The target is a DUF3658 domain-containing protein from Comamonadaceae.

Target sequence: MCLSGDFGVNYPIKLLPSTMPDDPLLLDDSDEPDDDQPTLEELAKIRRATPADAAAVDALILQSCSNHWCKVAEVVGTSLKEFDARYPHLPYVYMPVRIVALERSGVLEVRGDPMAMRFSEVRLSGNL

Starting nanobody, numbered sequentially along the chain: QVQLQESGGGLVQPGGSLRLSCAASGFTLSSYWMSWVRQAPGEGREWVSSIFPSADLAFYAKSVKGRFTIARDNVKNTLYLLMDSLKSDDTAVYYCAKQDIDGGRSTYSWGQGTQVTVSS

Predicted starting complex, target first:
Amino acid sequence: MCLSGDFGVNYPIKLLPSTMPDDPLLLDDSDEPDDDQPTLEELAKIRRATPADAAAVDALILQSCSNHWCKVAEVVGTSLKEFDARYPHLPYVYMPVRIVALERSGVLEVRGDPMAMRFSEVRLSGNL
Amino acid sequence: QVQLQESGGGLVQPGGSLRLSCAASGFTLSSYWMSWVRQAPGEGREWVSSIFPSADLAFYAKSVKGRFTIARDNVKNTLYLLMDSLKSDDTAVYYCAKQDIDGGRSTYSWGQGTQVTVSS
Repeated sequence: MCLSGDFGVNYPIKLLPSTMPDDPLLLDDSDEPDDDQPTLEELAKIRRATPADAAAVDALILQSCSNHWCKVAEVVGTSLKEFDARYPHLPYVYMPVRIVALERSGVLEVRGDPMAMRFSEVRLSGNL
Repeated sequence: QVQLQESGGGLVQPGGSLRLSCAASGFTLSSYWMSWVRQAPGEGREWVSSIFPSADLAFYAKSVKGRFTIARDNVKNTLYLLMDSLKSDDTAVYYCAKQDIDGGRSTYSWGQGTQVTVSS
């Protein structure tokens, strides 16, 4: 008896690689980023952040900043408990991503690469 | 009507440089997550680099960081991969890819690819 469900048997798809997940971050042969970058799994999570996520995380970061230069790692570390409790769907490396965005908008000043959190510094912009 | 067209591949000696281009049409390139992916002969596809919609934040596979640079030109609506210090292991077809999010689902658009060959 040939049922329509028998055509649902998992047939190996040798000729149709596009039927596999096509997410550029989830490809089988991918090498990970280096130690001072997010992992591919973390990048996939960051990619899904909403504008509301961005605004909330920005506010959290700014609570830990002052007009004095501070290590990015210290700002992130100070914020980490609240971040983990409120944003479990995001990796903490999303915070340096937002620090870059806040620098671009003129809210923060940055020295060095925020992704290298122990080797970069941040402060509130001194103007207004 | 999203279209992605890669170009700029070719034959190059080890240590050489190439600039790949991905011309985009049907969308504003700077508004989307964009990636470069490569596939060596007989291998699966592997992630090379991605650039976020905020133009200055990019990420790289460990094997290419420091040698490759992803960039975009918003006037020409074109994504680039600048490749320096090329090695035989970089021989592959290179694709650009665009993420779409439609109704909360992720889908992807891919170009046709451009061949890079680094002769040892």

Every structure, gain, loss and tie described here is computed rather than measured.

What happens when the binder's phenylalanine 59 is changed to tryptophan?

Prediction: The mutant is expected to be a much weaker binder than the starting design, which remains the template, the best design so far. Phe59, in the CDR2 loop, rests against the target's Gln37, Pro38, Leu43 and Met115. With tryptophan, no reliable binding arrangement emerges, perhaps because the larger double ring does not fit among those neighbors.

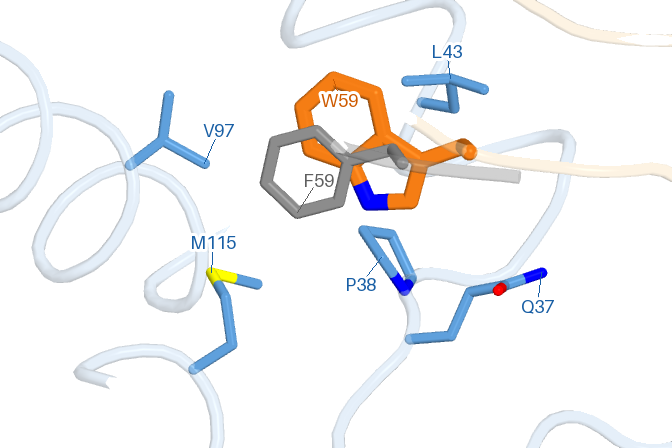
Phenylalanine 59 (gray) to tryptophan (orange), with target Gln37, Pro38, Leu43, Val97 and Met115 in blue. Throughout, dashed lines are the polar contacts of just the one model drawn; the text counts only contacts that most of the models share.

How does the binder respond to changing aspartate 56 to arginine?

Prediction: It comes out far behind. Asp56, also in CDR2, only grazes the target's Arg104, and the mutant has no dependable placement on the target. Putting a positive charge near that arginine could cause repulsion, although so light a contact hardly explains so large a loss.

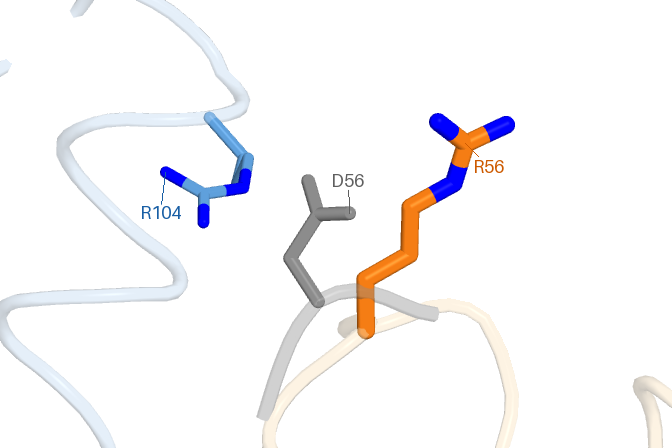
Aspartate 56 to arginine, overlaid on the template's pose beside target Arg104.

What about aspartate 56 to asparagine together with tyrosine 108 to lysine?

Prediction: Much weaker binding is expected. In the template, Tyr108 of CDR3 lies against the target's Asp22, Asp23 and Pro24 and hydrogen bonds to Asp23. Lysine offers those acids a complementary charge but gives up the ring and hydroxyl, while asparagine removes the charge near target Arg104. The resulting complex is uncertain, and either substitution could be responsible.

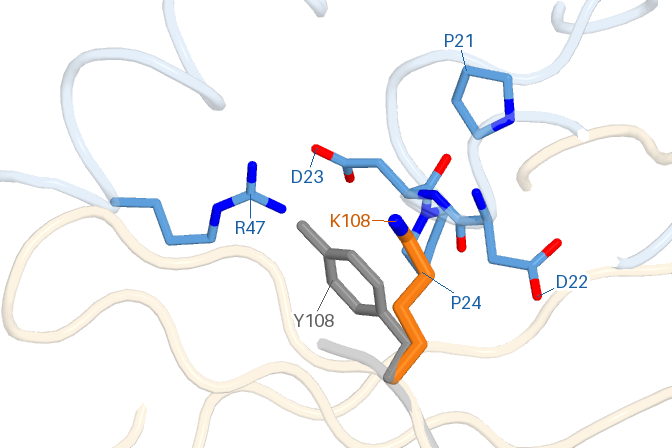
Tyrosine 108 to lysine on the template's pose, with target Pro21 through Pro24 and Arg47.

How does aspartate 56 to glycine fare alongside glutamine 99 to glutamate?

Prediction: This mutant falls far behind the template. The binder's Gln99, in CDR3, leans on the target's Arg47 and hydrogen bonds to it. Glutamate could in principle make a salt bridge there, but no trustworthy complex emerges to show one. Glycine also removes the side chain near target Arg104 and may loosen CDR2, so the cause is unclear.

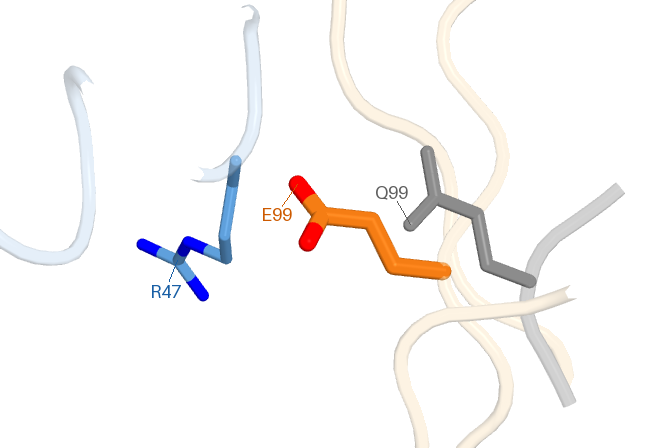
Glutamine 99 to glutamate beside target Arg47.

What follows from changing serine 35 to tyrosine and aspartate 56 to glutamine?

Prediction: The pair is expected to make a far weaker binder. The small Ser35 of CDR1 sits against the target's Pro24, where a tyrosine ring may lack room. Crowding is only a guess, since the mutant cannot be placed reliably and also loses its negative charge near target Arg104.

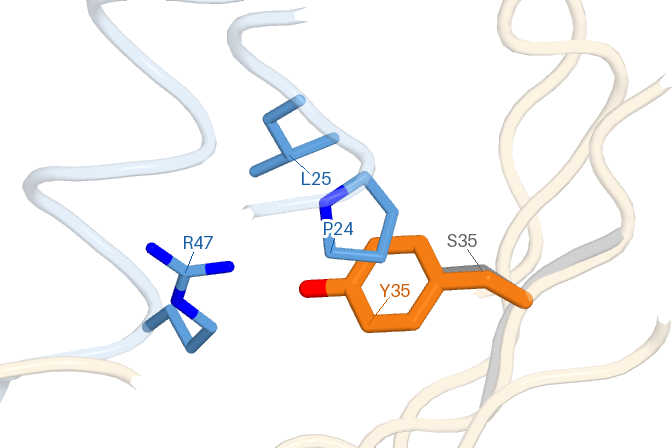
Serine 35 to tyrosine, superimposed on the template's pose near target Pro24, Leu25 and Arg47.

And glutamine 99 to glutamate combined with arginine 105 to proline?

Prediction: The mutant trails by a wide margin. The binder's Arg105 has no lasting contact with the target, but proline restricts the backbone and could reshape CDR3. Glutamate, in the same loop, alters the hydrogen-bonding partner of target Arg47. The new contacts are uncertain, and the two effects cannot be separated.

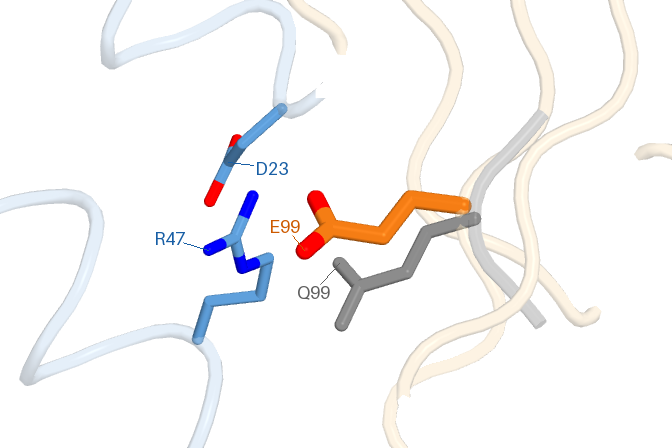
Glutamine 99 to glutamate on the template's pose, with target Asp23 and Arg47.

What does aspartate 56 to glycine do on its own?

Prediction: It is expected to weaken binding greatly. The template's glancing contact with target Arg104 gives way to a complex with no clear arrangement. That contact says little about why, though extra flexibility in CDR2 is one possibility. Since Gly56 alone is enough for a large loss, its earlier pairing with Glu99 tells us little about glutamate.

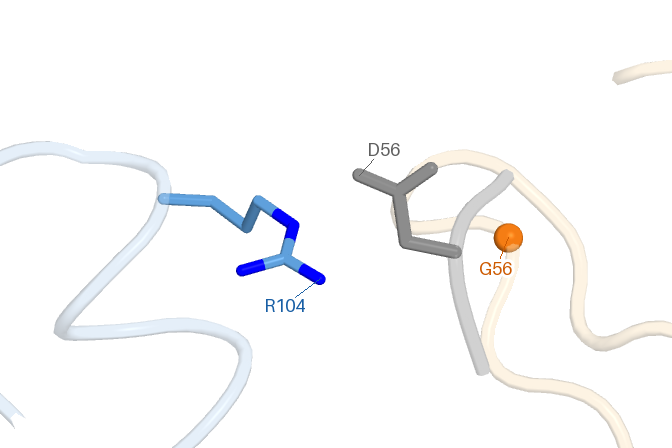
Aspartate 56 to glycine, overlaid on the template's pose next to target Arg104.

Where does aspartate 56 to asparagine land when joined by alanine 58 to lysine?

Prediction: It lands far behind. These CDR2 positions meet the target only lightly, the binder's Asp56 at Arg104 and its Ala58 at Gln37. Together the substitutions make the loop more positive, which may be unwelcome near the target's arginine, but the mutant's position is too uncertain to confirm this.

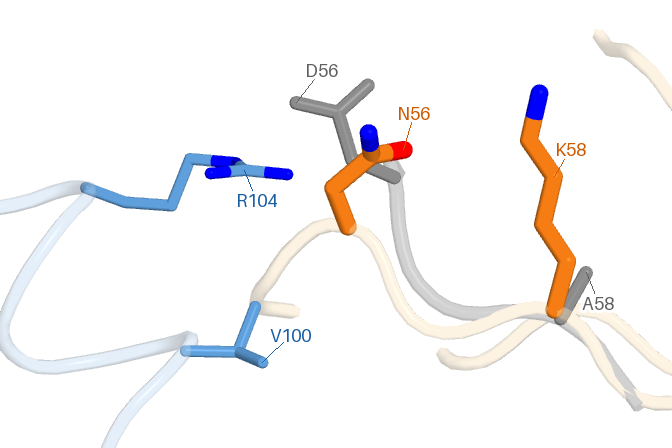
Aspartate 56 to asparagine and alanine 58 to lysine on the template's pose, with target Val100 and Arg104.

What if the substitutions are aspartate 56 to glutamine and glutamine 99 to aspartate?

Prediction: The mutant comes out about level, and the template is kept. Gln56 brushes the target's Arg104 as aspartate does. Asp99 stays against target Arg47, with a salt bridge replacing the hydrogen bond. Elsewhere, binder Ala97 reaches target Pro24, while binder Phe59 and Lys62 lose touch with target Met115 and Asp34, respectively. Asp56 is therefore replaceable in this setting, though the salt bridge may be offsetting a cost.

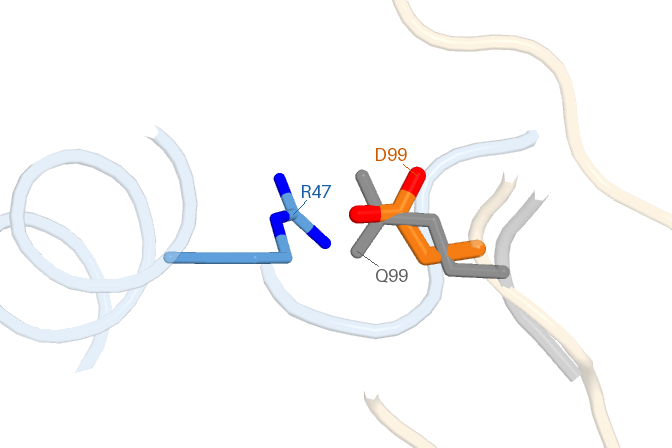
Glutamine 99 to aspartate beside target Arg47.

What is the effect of changing leucine 57 to valine?

Prediction: Expected binding is essentially unchanged, so leucine stays. The shorter CDR2 side chain trades contact with the target's Val97 for Val100 on the same helix, and binder Tyr108 gains a hydrogen bond to target Arg47. One hydrophobic contact seems to serve about as well as the other.

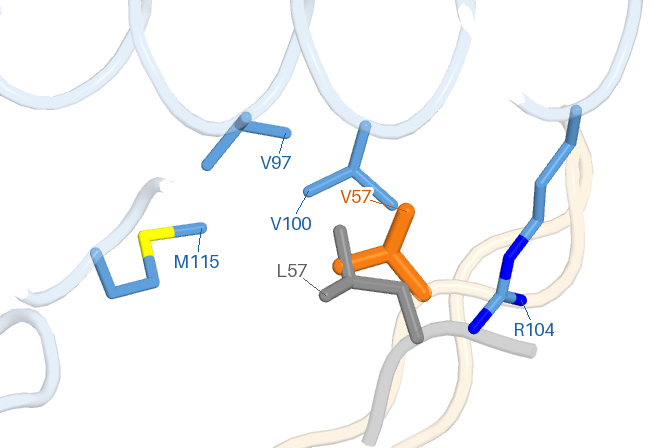
Leucine 57 to valine, with target Val97, Val100, Arg104 and Met115.

How does phenylalanine 52 to isoleucine compare with the template?

Prediction: This mutant is expected to be a much stronger binder and becomes the template. Phe52, in CDR2, presses against the target's Ile46 and Val97, whereas Ile52 only skims Val97. Binder Phe59 also loses its contact with target Met115. These losses do not explain the gain. Possibly the smaller, still hydrophobic side chain lets CDR2 settle more comfortably against the helical surface.

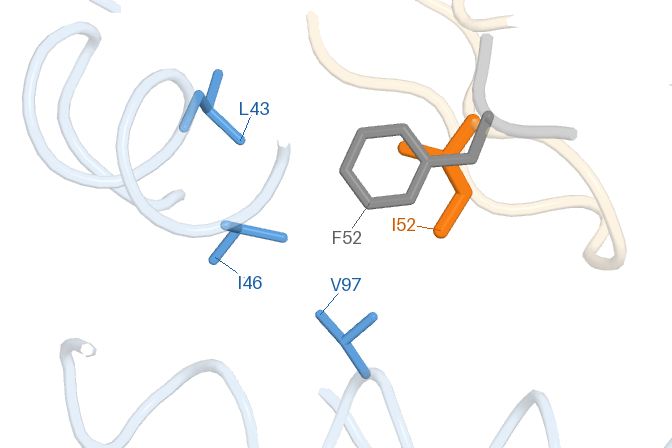
Phenylalanine 52 to isoleucine, with target Leu43, Ile46 and Val97.

With Ile52 in place, what comes of changing arginine 105 to tyrosine?

Prediction: The mutant comes out behind. Neither side chain at this CDR3 position holds a steady contact with the target. Binder Phe59 picks up target Gln37, and target Pro24 exchanges the binder's Trp47 for Ala97. These shifts offer no clear explanation, so the effect may be indirect, through loop shape or charge.

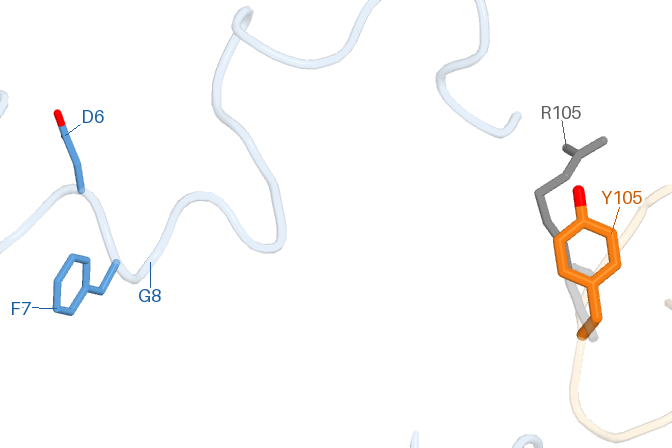
Arginine 105 to tyrosine, with target Asp6, Phe7 and Gly8.

What does changing serine 35 to arginine do?

Prediction: A much weaker binder is expected. Serine fits against the target's Pro24, while the arginine mutant finds no convincing position. Although that target loop is acidic, a long, charged side chain may have no room here. This reading also fits the earlier mutant carrying the bulky Tyr35.

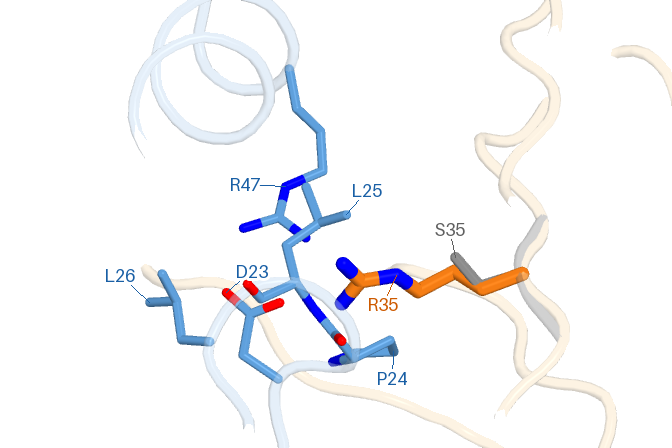
Serine 35 to arginine, superimposed on the template's pose with target Asp23 through Leu26 and Arg47.

How do alanine 55 to tyrosine and phenylalanine 59 to serine fare together?

Prediction: They put the mutant far behind. In the template's CDR2, Ala55 lightly meets the target's Val100 and Arg104, and Phe59 lies against target Pro38 and Leu43. A small, polar serine probably cannot replace that hydrophobic packing. Still, the mutant's binding arrangement is unresolved, and this pair does not isolate either substitution.

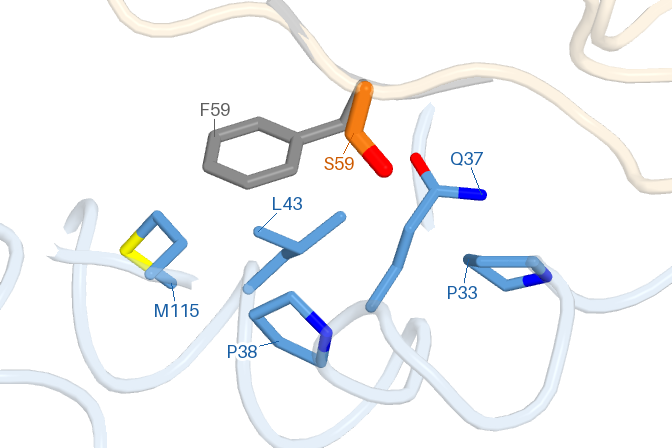
Phenylalanine 59 to serine on the template's pose, with target Pro33, Gln37, Pro38, Leu43 and Met115.

How about alanine 55 to tyrosine with glycine 104 to glutamate?

Prediction: The mutant comes out ahead, and both substitutions enter the template. Tyr55 lies against the target's Val100 and Ala101, turning a marginal contact into packing along the helix. In CDR3, where Gly104 has no steady partner, Glu104 just reaches target Arg48, which also gains hydrogen bonds from the binder's Ser106 and the backbone of Gly103. Target Pro24 loses binder Ser35 and Trp47 but gains Ala97.

The ring's broad surface, the added acid near an arginine, or both could account for the improvement. Because Tyr55 is tolerated here, Ser59 looks the likelier cause of the previous loss.

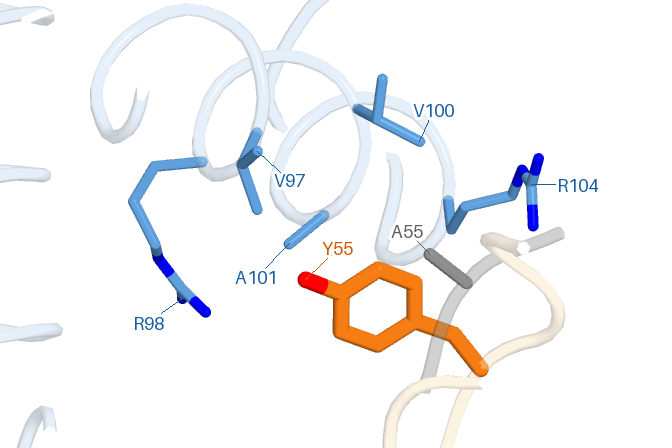
Alanine 55 to tyrosine, with target Val97, Arg98, Val100, Ala101 and Arg104.

What results from changing serine 50 to isoleucine and leucine 57 to arginine?

Prediction: Binding is expected to be far weaker, so the template stands. In CDR2, Ser50 just brushes the target's Leu25, while Leu57 now rests on target Val97 and Val100. The mutant has no well-defined position on the target. Arginine would bring charge to a hydrophobic patch and isoleucine would add bulk, and either might disturb the fit.

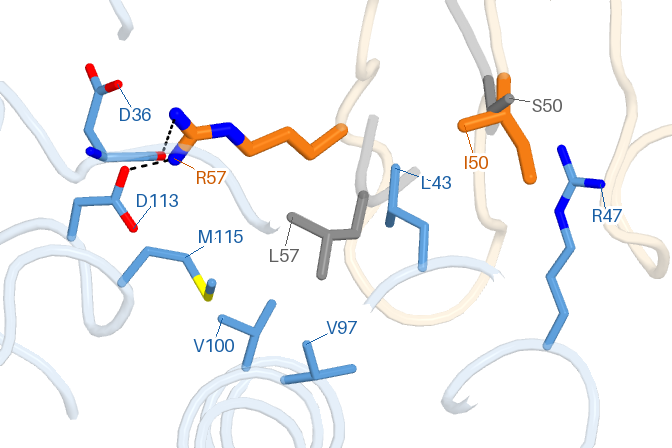
Leucine 57 to arginine and serine 50 to isoleucine, with target residues including Leu43, Arg47, Val97 and Val100.

The best design overall carries phenylalanine 52 to isoleucine, alanine 55 to tyrosine and glycine 104 to glutamate. It comes out far ahead of the starting nanobody in the prediction, with a confidently modelled interface.

Final sequence: QVQLQESGGGLVQPGGSLRLSCAASGFTLSSYWMSWVRQAPGEGREWVSSIIPSYDLAFYAKSVKGRFTIARDNVKNTLYLLMDSLKSDDTAVYYCAKQDIDGERSTYSWGQGTQVTVSS

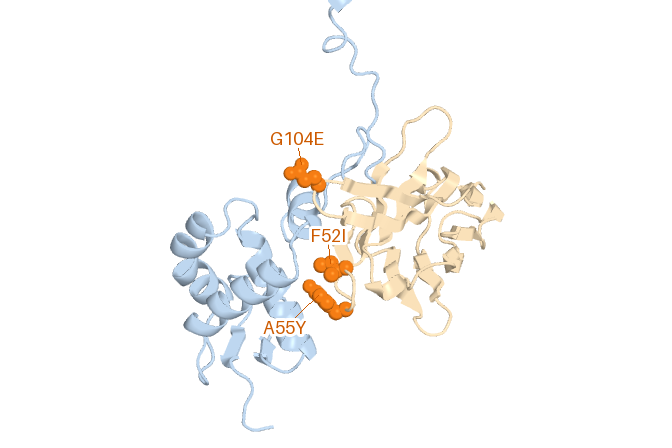
The final complex, with the target pale blue, the binder pale orange and the substituted side chains as orange spheres.

The predictions favor a binder that uses its framework as well as its loops. Framework Val37, Trp47 and Trp110 supply hydrophobic surface around the target's Pro24, Leu25 and Leu27, with Trp47 also reaching target Leu40 and Leu43. The binder's positive Arg45 and Lys65 pair with target Asp22 and Asp34, and backbone hydrogen bonds hold the acidic stretch between them. Binder Trp33 covers target Leu43, Ile46 and Arg47. CDR3 offers polar partners: Tyr108 for target Asp23, Gln99 for Arg47, and Ser106 and the Gly103 backbone for Arg48.

In CDR2, the favored residues are isoleucine over phenylalanine at 52, leucine or valine at 57, and phenylalanine at 59, with Tyr55 favored in combination with Glu104 in CDR3. The predictions argue against bulky side chains at binder position 35, arginine or glycine at 56, tryptophan at 59 and tyrosine at 105. Arg57, Ser59 and Lys108 also deserve caution, though each appears only in a double mutant.